Shaping a nanobody against a Cardinium dITP/XTP pyrophosphatase

We start with a 118-residue nanobody that meets its target, the dITP/XTP pyrophosphatase of Cardinium, mainly through CDR3, with CDR1 and the N-terminus resting alongside. Every structure here is predicted, and every change in binding is computed rather than measured.

Here is the target: METIAFVTSNALKLQDVKAILEDNVAFKFIHYDIALPELQASPDEISMNKCVTAATILQGPVVVEDTSLSCPSLNGLPGPYIKTFLAHIGLEGVARLLVSFPDKTAEARSTFAYTAGPNQPVKLFTGSMHGKIIMPHATNGVAGMHWGYIFQPDGHAVCYASLDKTKKNKISHRYKALIQLKDYLINNNVKK

And here is the starting binder: QVQLVQSGGGLVQAGGSLRLSCAASVRNFSDLNIGWYRQAPGKQRELVADIDSNGRTNYADSGKGRFTISRDNAKNTVYLQMNRLKPEDTAVYYCHAGDGGFDDSEAWGQGTQVTVSS

Predicted starting complex, target first:
């Protein structure tokens, strides 16, 4: 049984990711809560750098995950900094960034980066969801920082946060990325 | 697995008070958004109050002015102080934690019964 380090500070994310990755496979994921620098870079570069740093610290196989929101009207911003934007200006503040632009389109991305160890190649697995940014509606739900409330997926009349669980699972950018990673790990026996 | 362990609750006379507690077994507790929900028999689960990672609070109309949500990040615990309880506050109360992420990763507590007698 192979043991792979999943490096994240988010224990709730870990639960969801493990449920998908460990189903019916001979892999076990060990959680490590290590602070990894996120230097200013593209989403892919951030993911790759975090993965390399984690593998160097842990001296073994690792997985990291990053999420980003890219708006063409903002030339790809807020990008990987979406969590920082939400913390400082809230849901409405993020939506208001696009108020003066006719193009409200956006792409939500989840990127998992895997490496078999230090000095090994990093593989990226990306899932995307296309949609547009909308102003948040009044809600009685989770306190205020879930950016699925301001993202309306293409082909749907409501924000992502309002979709039922089964619809979310079919279009989720995280799920799409995780399935690719899982398939790679299952099929990549030659890396031993 | 993230666990939310609830305590408090029970039977109380109308006009009385109860304090519910929700303790989380995670290092990133201060990053979580915590909410209290309730479900009376035959009704849908409804929000009572929530508090985000920055300490911002939100209250449903049914408990506004009577209920206070607070968090103690040092003890990884969120509290719901319920004053001037009414029989219509009778329900099972659930603690909820969310990470604020796009895919709304979440956990729920086991529930605690609050019964308010006239």
């Amino acid at each position: 049984m192979e043991t792979i380090a999943f490096v994240t500070s988010n224990a709730l994310k870990l639960q969801d990711v493990k449920a998908i990755l460990e189903d019916n496979v001979a892999f076990k994921f060990i959680h490590y809560d290590i602070a990894l620098p996120e230097l200013q870079a593209s989403p892919d570069e951030i993911s790759m750098n975090k993965c390399v740093t984690a593998a160097t610290i842990l001296q073994g196989p690792v997985v990291v995950e990053d999420t980003s929101l890219s708006c063409p009207s903002l030339n790809g911003l807020p990008g990987p900094y979406i969590k920082t934007f939400l913390a400082h200006i809230g849901l409405e503040g993020v939506a208001r960034l696009l108020v003066s632009f006719p193009d409200k389109t956006a792409e939500a991305r989840s990127t998992f980066a895997y490496t078999a160890g230090p000095n090994q190649p990093v593989k990226l697995f990306t899932g995307s969801m296309h949609g547009k940014i909308i102003m948040p509606h009044a809600t009685n739900g989770v306190a205020g920082m879930h950016w699925g409330y301001i993202f309306q997926p293409d082909g749907h009349a409501v924000c992502y946060a309002s979709l039922d669980k089964t619809k979310k699972n079919k279009i989720s950018h995280r799920y799409k990325a995780l399935i690719q990673l899982k398939d790679y790990l299952i099929n990549n026996n030659v890396k031993k | 697995q993230v666990q939310l362990v609830q305590s408090g609750g029970g039977l109380v006379q109308a006009g009385g008070s109860l304090r519910l507690s929700c303790a989380a077994s995670v290092r990133n507790f201060s990053d979580l958004n915590i909410g209290w929900y309730r479900q009376a028999p035959g009704k849908q689960r409804e929000l009572v109050a929530d508090i985000d990672s920055n300490g911002r609070t939100n209250y449903a109309d049914s408990g506004k002015g009577r209920f206070t949500i607070s968090r103690d990040n040092a003890k990884n615990t969120v509290y719901l102080q319920m004053n001037r309880l009414k029989p219509e506050d009778t329900a099972v109360y659930y603690c909820h934690a969310g990470d604020g992420g796009f895919d709304d990763s979440e956990a729920w507590g086991q529930g605690t019964q609050v019964t308010v007698s006239s």

Numbering runs sequentially along each chain, without an antibody scheme. The binder's Phe102 nestles among target side chains including Trp147 and Tyr160, while its Asp103 and Asp104 pair with the target's Arg174 and Lys168. Each variant is built on the best design so far, the incumbent, and mutations always refer to the binder.

We begin with D103I/S105Y. Asp103 forms a salt bridge with target Arg174, and Ser105 hydrogen-bonds to target Asp16 and Arg174. With both mutations in place, predicted binding is about the same, so we keep the start. Ile103 lies against the target's His146, Tyr160 and Ala161, and Tyr105 hydrogen-bonds to its Glu65. New packing may offset the lost charge pairing.

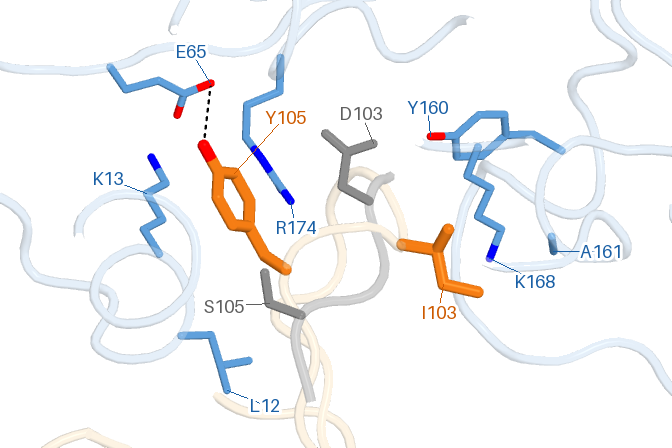
D103I/S105Y, with old side chains in gray, new ones in orange, and target residues, including Glu65, Tyr160 and Arg174, in blue. In every panel, a dashed line is a polar contact in that particular model; the text counts only contacts that most of the models share.

R56K changes a CDR2 arginine that only grazes target Met145. If we make it, the incumbent is expected to be matched, and so it stays. Lys56 finds no lasting partner, suggesting that this position contributes little.

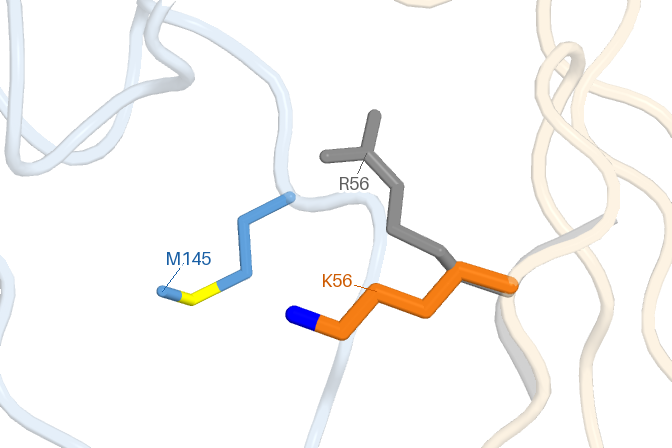
R56K beside target Met145.

Now consider F102Y/E106I. Phe102 sits among the target's Met129, Trp147, Phe151 and Tyr160, while Glu106 skims its Leu12 and Gln15. Predicted binding is greatly diminished. The variant cannot be placed reliably, so we have no contacts to read. A hydroxyl may be unwelcome in that largely nonpolar pocket, but either mutation could be responsible.

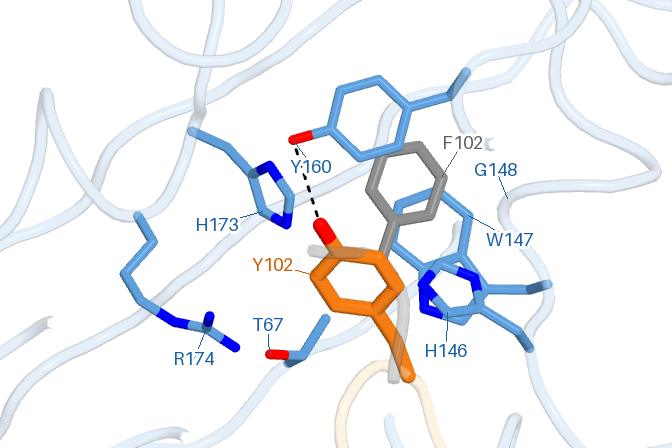
F102Y with target Trp147, Tyr160 and His173.

G100M adds a side chain where glycine brushes target Met145, His146 and Trp147. With it in place, modelled binding is essentially unchanged, and we keep glycine. Met100 only grazes target Leu86, apparently adding little, while neighbouring residues trade some contacts for others.

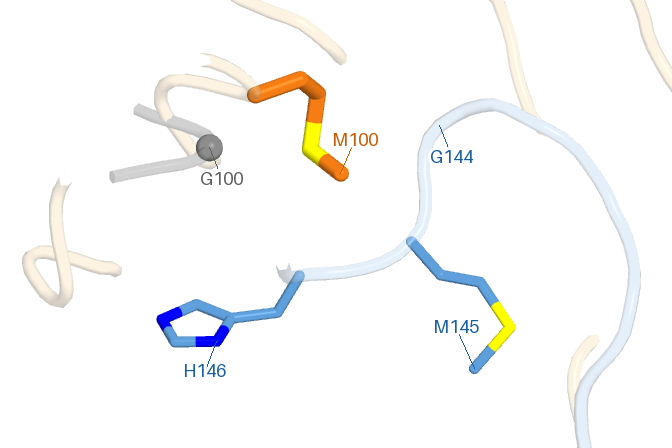
G100M near target Gly144, Met145 and His146.

In D99Q/S105Y, we replace Asp99, hydrogen-bonded to target Asn10, and Ser105, bonded to target Asp16 and Arg174. If this goes ahead, the prediction is a tie, leaving the incumbent in place. Gln99 keeps the Asn10 bond, and Tyr105 lies along the target helix around Lys13. The binder shifts and its Asp103 loses the salt bridge to target Arg174, so gains and losses may cancel.

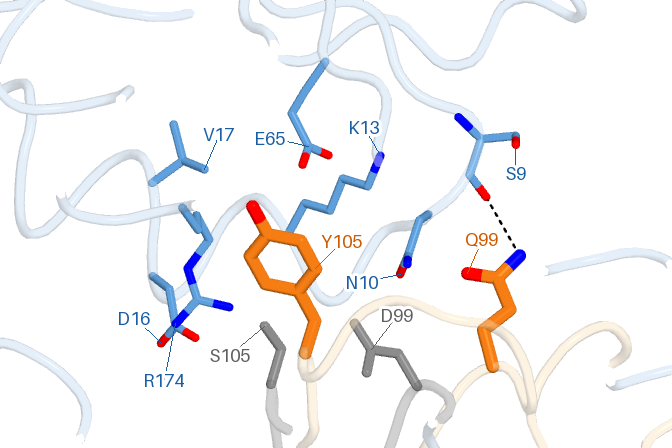
D99Q/S105Y with target Asn10, Lys13, Asp16 and Arg174.

Next we examine D50S/S105T. Asp50 lightly touches target Val142 and Ala143, and Ser105, besides its hydrogen bonds, rests on target Leu12. Computed binding is diminished. No dependable arrangement emerges, so contacts cannot explain the loss or assign it to either mutation.

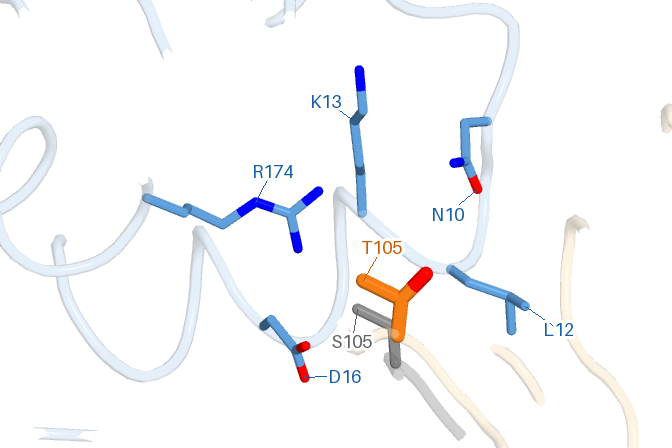
S105T with target Leu12, Asp16 and Arg174.

F102G/D104P takes the phenylalanine from its pocket and removes the salt bridge between Asp104 and target Lys168. With this pair in place, the nanobody is predicted to bind better, and we have a new incumbent. The binder repositions: Gly102 hydrogen-bonds through its backbone to target Trp147, and Pro104 presses against target His146, Trp147 and Tyr160. The binder's Glu106 also gains a hydrogen bond to His146. Glycine's freedom and proline's rigidity may together allow a better-fitting turn. Notice that even a residue with extensive contacts can prove replaceable.

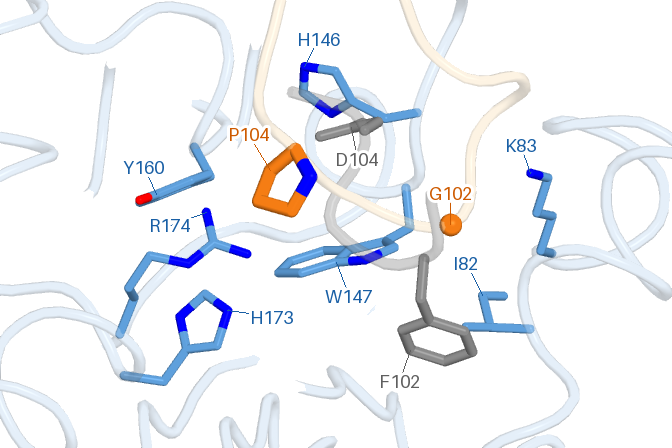
F102G/D104P, with the old binder laid onto the new pose, near target His146, Trp147 and Tyr160.

From there we try D31T/E106S. Asp31 sits near the like charge of target Asp33, and Glu106 hydrogen-bonds to target His146 and Tyr149. If we proceed, the incumbent is expected to remain the better binder. Both new residues make only glancing contact. Losing the glutamate's bonds probably outweighs any relief from repulsion.

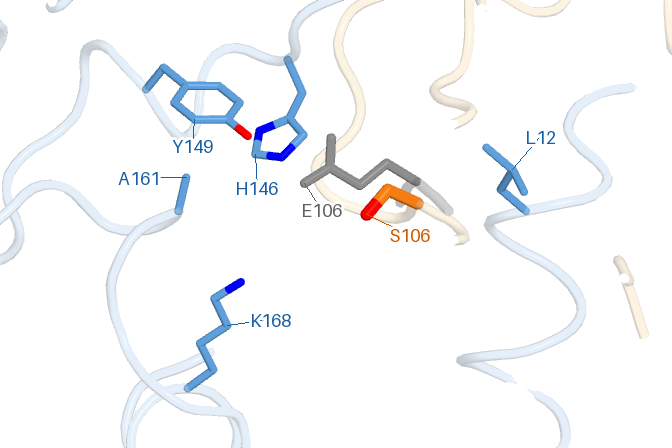
E106S with target Leu12, His146 and Tyr149.

G101S alters a glycine whose backbone hydrogen-bonds to the backbone of target Trp147. Predicted binding is weakened. Ser101 contacts target Lys83 instead, and the backbone bond disappears, perhaps because it needs a conformation that glycine adopts more easily.

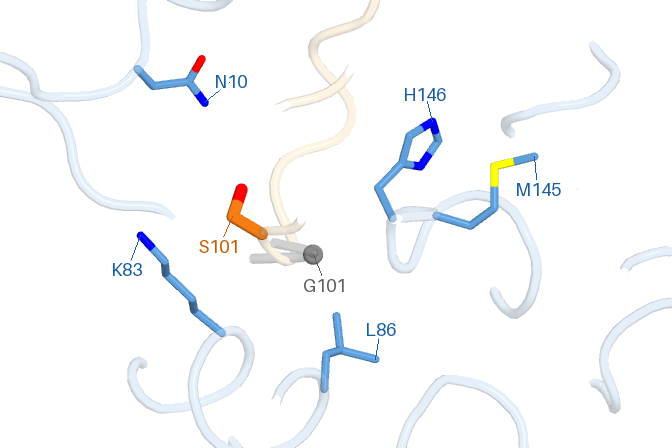
G101S near target Lys83, Met145 and His146.

R27Y takes us to CDR1. Arg27 originally paired with target Asp33 but has no stable partner in the incumbent. With tyrosine there, modelled binding improves, and we carry it forward. Tyr27 rests against the target's Ala11, His31 and Asp33 and hydrogen-bonds to His31. A rigid ring with a polar tip seems to suit this patch better than a flexible, charged chain.

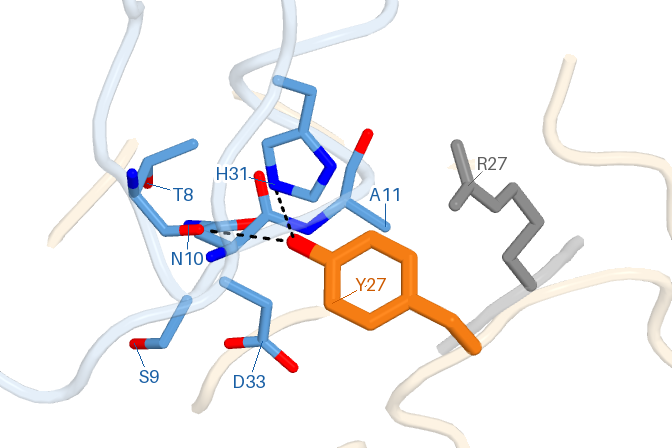
R27Y beside target Ala11, His31 and Asp33.

In N33Q/G101L, the binder's Asn33 only brushes target Ala143, and its Gly101 currently holds no consistent contact. If both change, the incumbent is predicted to be by far the better binder. Gln33 reaches target Met145, Leu101 meets target Leu86 and Ala87, and the binder moves. Those added contacts do not explain the loss, although G101S also suggests that a side chain at 101 disturbs the loop.

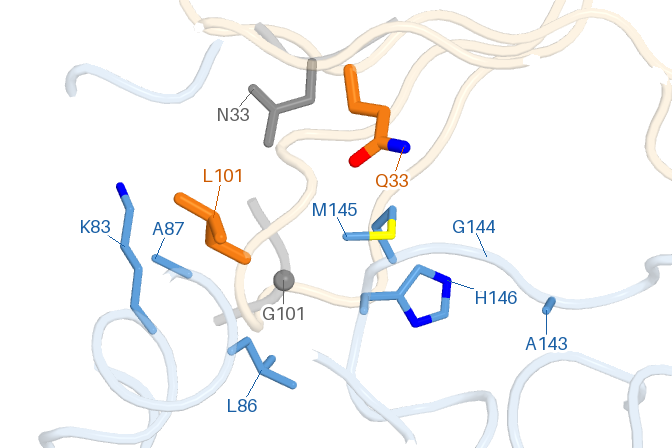
N33Q/G101L with target Leu86, Ala87 and Met145.

Consider L32M/E106P, where Leu32 leans on target Leu12 and Glu106 holds target His146 and Tyr149. Computed binding falls sharply. Met32 preserves the Leu12 contact, but Pro106 gives up the glutamate's bonds, and the binder's Ser105 lets go of target Leu12 and Arg174. Proline may be distorting the neighbouring backbone.

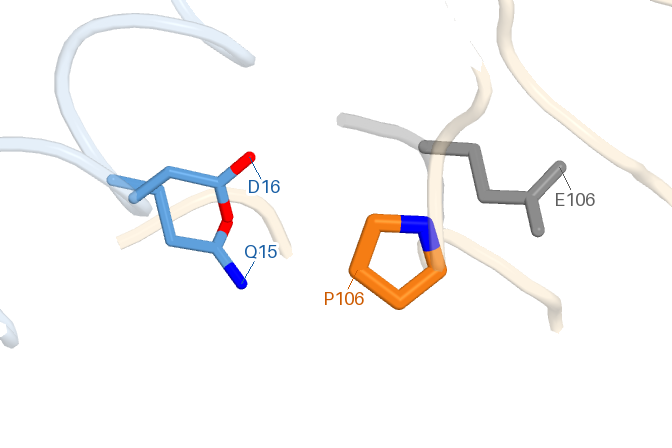
E106P, with the old binder laid onto the new pose, near target Gln15 and Asp16.

N28S/E106Y replaces that same glutamate along with Asn28, which skims target Ser9 and Ala11. With these in place, the nanobody is predicted to bind far worse. Ser28 stays peripheral, and Tyr106 merely brushes the target. Again the missing bonds to target His146 and Tyr149 are a likely cause, though no variant changes Glu106 alone.

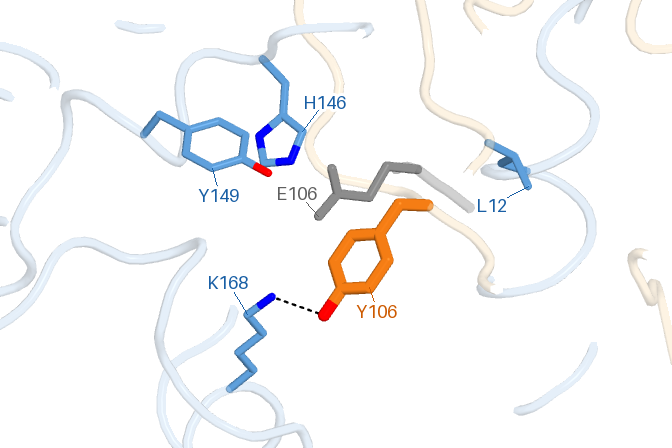
E106Y with target His146, Tyr149 and Lys168.

G98T/S105D changes Gly98, which grazes target Leu12, and Ser105, still bonded to target Asp16 and Arg174. If it goes ahead, the incumbent is expected to be outperformed, so we adopt it. Thr98 settles against target Met145. Asp105 forms a salt bridge with the target's Arg174, hydrogen-bonds to its Asn10 and touches its Leu12 and Lys13. Meanwhile the binder's Asp99 trades its Asn10 bond for a salt bridge to target Lys83. Charge matching and added packing may both contribute.

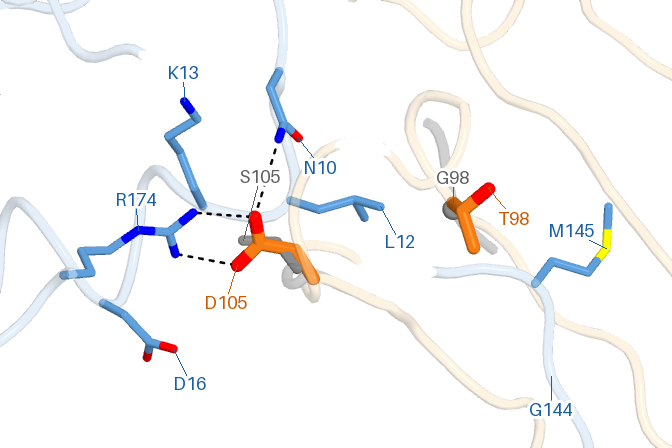
G98T/S105D with target Asn10, Lys13, Met145 and Arg174.

Now we examine D31S/G102R. Asp31 remains near target Asp33, and Gly102 has its backbone bond to target Trp147. Predicted binding is diminished. Ser31 hardly touches the target, while Arg102 lies on target Leu86 and Ala87 and bonds to the backbone of Met145. The binder shifts, and its Tyr37 and His96 lose contact with Met145, suggesting that a long side chain unsettles the fit.

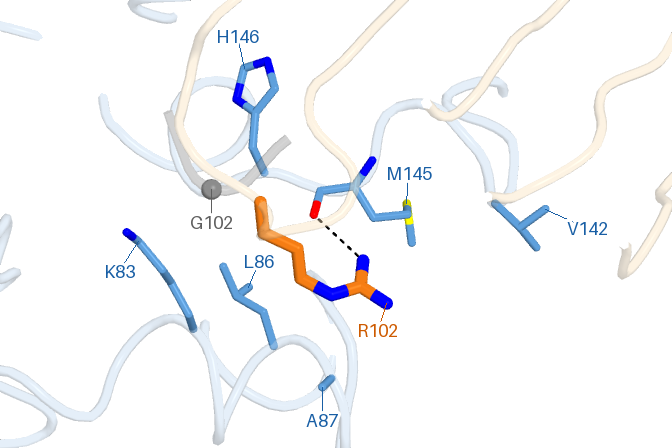
G102R, with the old binder laid onto the new pose, near target Leu86, Ala87 and Met145.

The best design therefore carries R27Y/G98T/F102G/D104P/S105D. It is predicted to bind far better than the start, with a confidently modelled interface.

Here is its sequence: QVQLVQSGGGLVQAGGSLRLSCAASVYNFSDLNIGWYRQAPGKQRELVADIDSNGRTNYADSGKGRFTISRDNAKNTVYLQMNRLKPEDTAVYYCHATDGGGDPDEAWGQGTQVTVSS

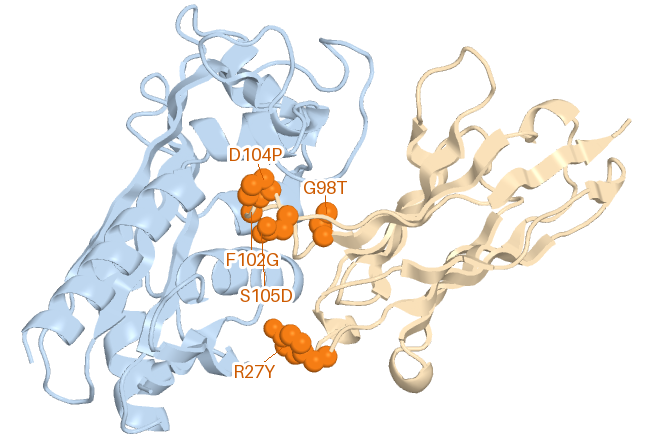
The whole final complex, with the target pale blue, the binder pale orange, and side chains that differ from the start as orange spheres.

So what does this target want? The predictions favor a CDR3 turn with glycines at 101 and 102, offering backbone bonds to target Trp147, and proline at 104 against target His146, Trp147 and Tyr160. They favor acidic side chains around it: Asp99 facing target Lys83, Asp103 and Asp105 facing target Lys13 and Arg174, and Glu106 bonding to target His146 and Tyr149. Positions 99 and 103 did tolerate neutral replacements in the starting loop, alongside S105Y.

At the edges, the predictions favor tyrosine at 27 against target His31, and Thr98 joining the binder's Tyr37 and His96 around target Met145. Only Tyr27's benefit is isolated, since the other gains come in pairs. The predictions argue against adding a side chain at 101 and, less directly, against putting bulk back at 102 or giving up the glutamate at 106.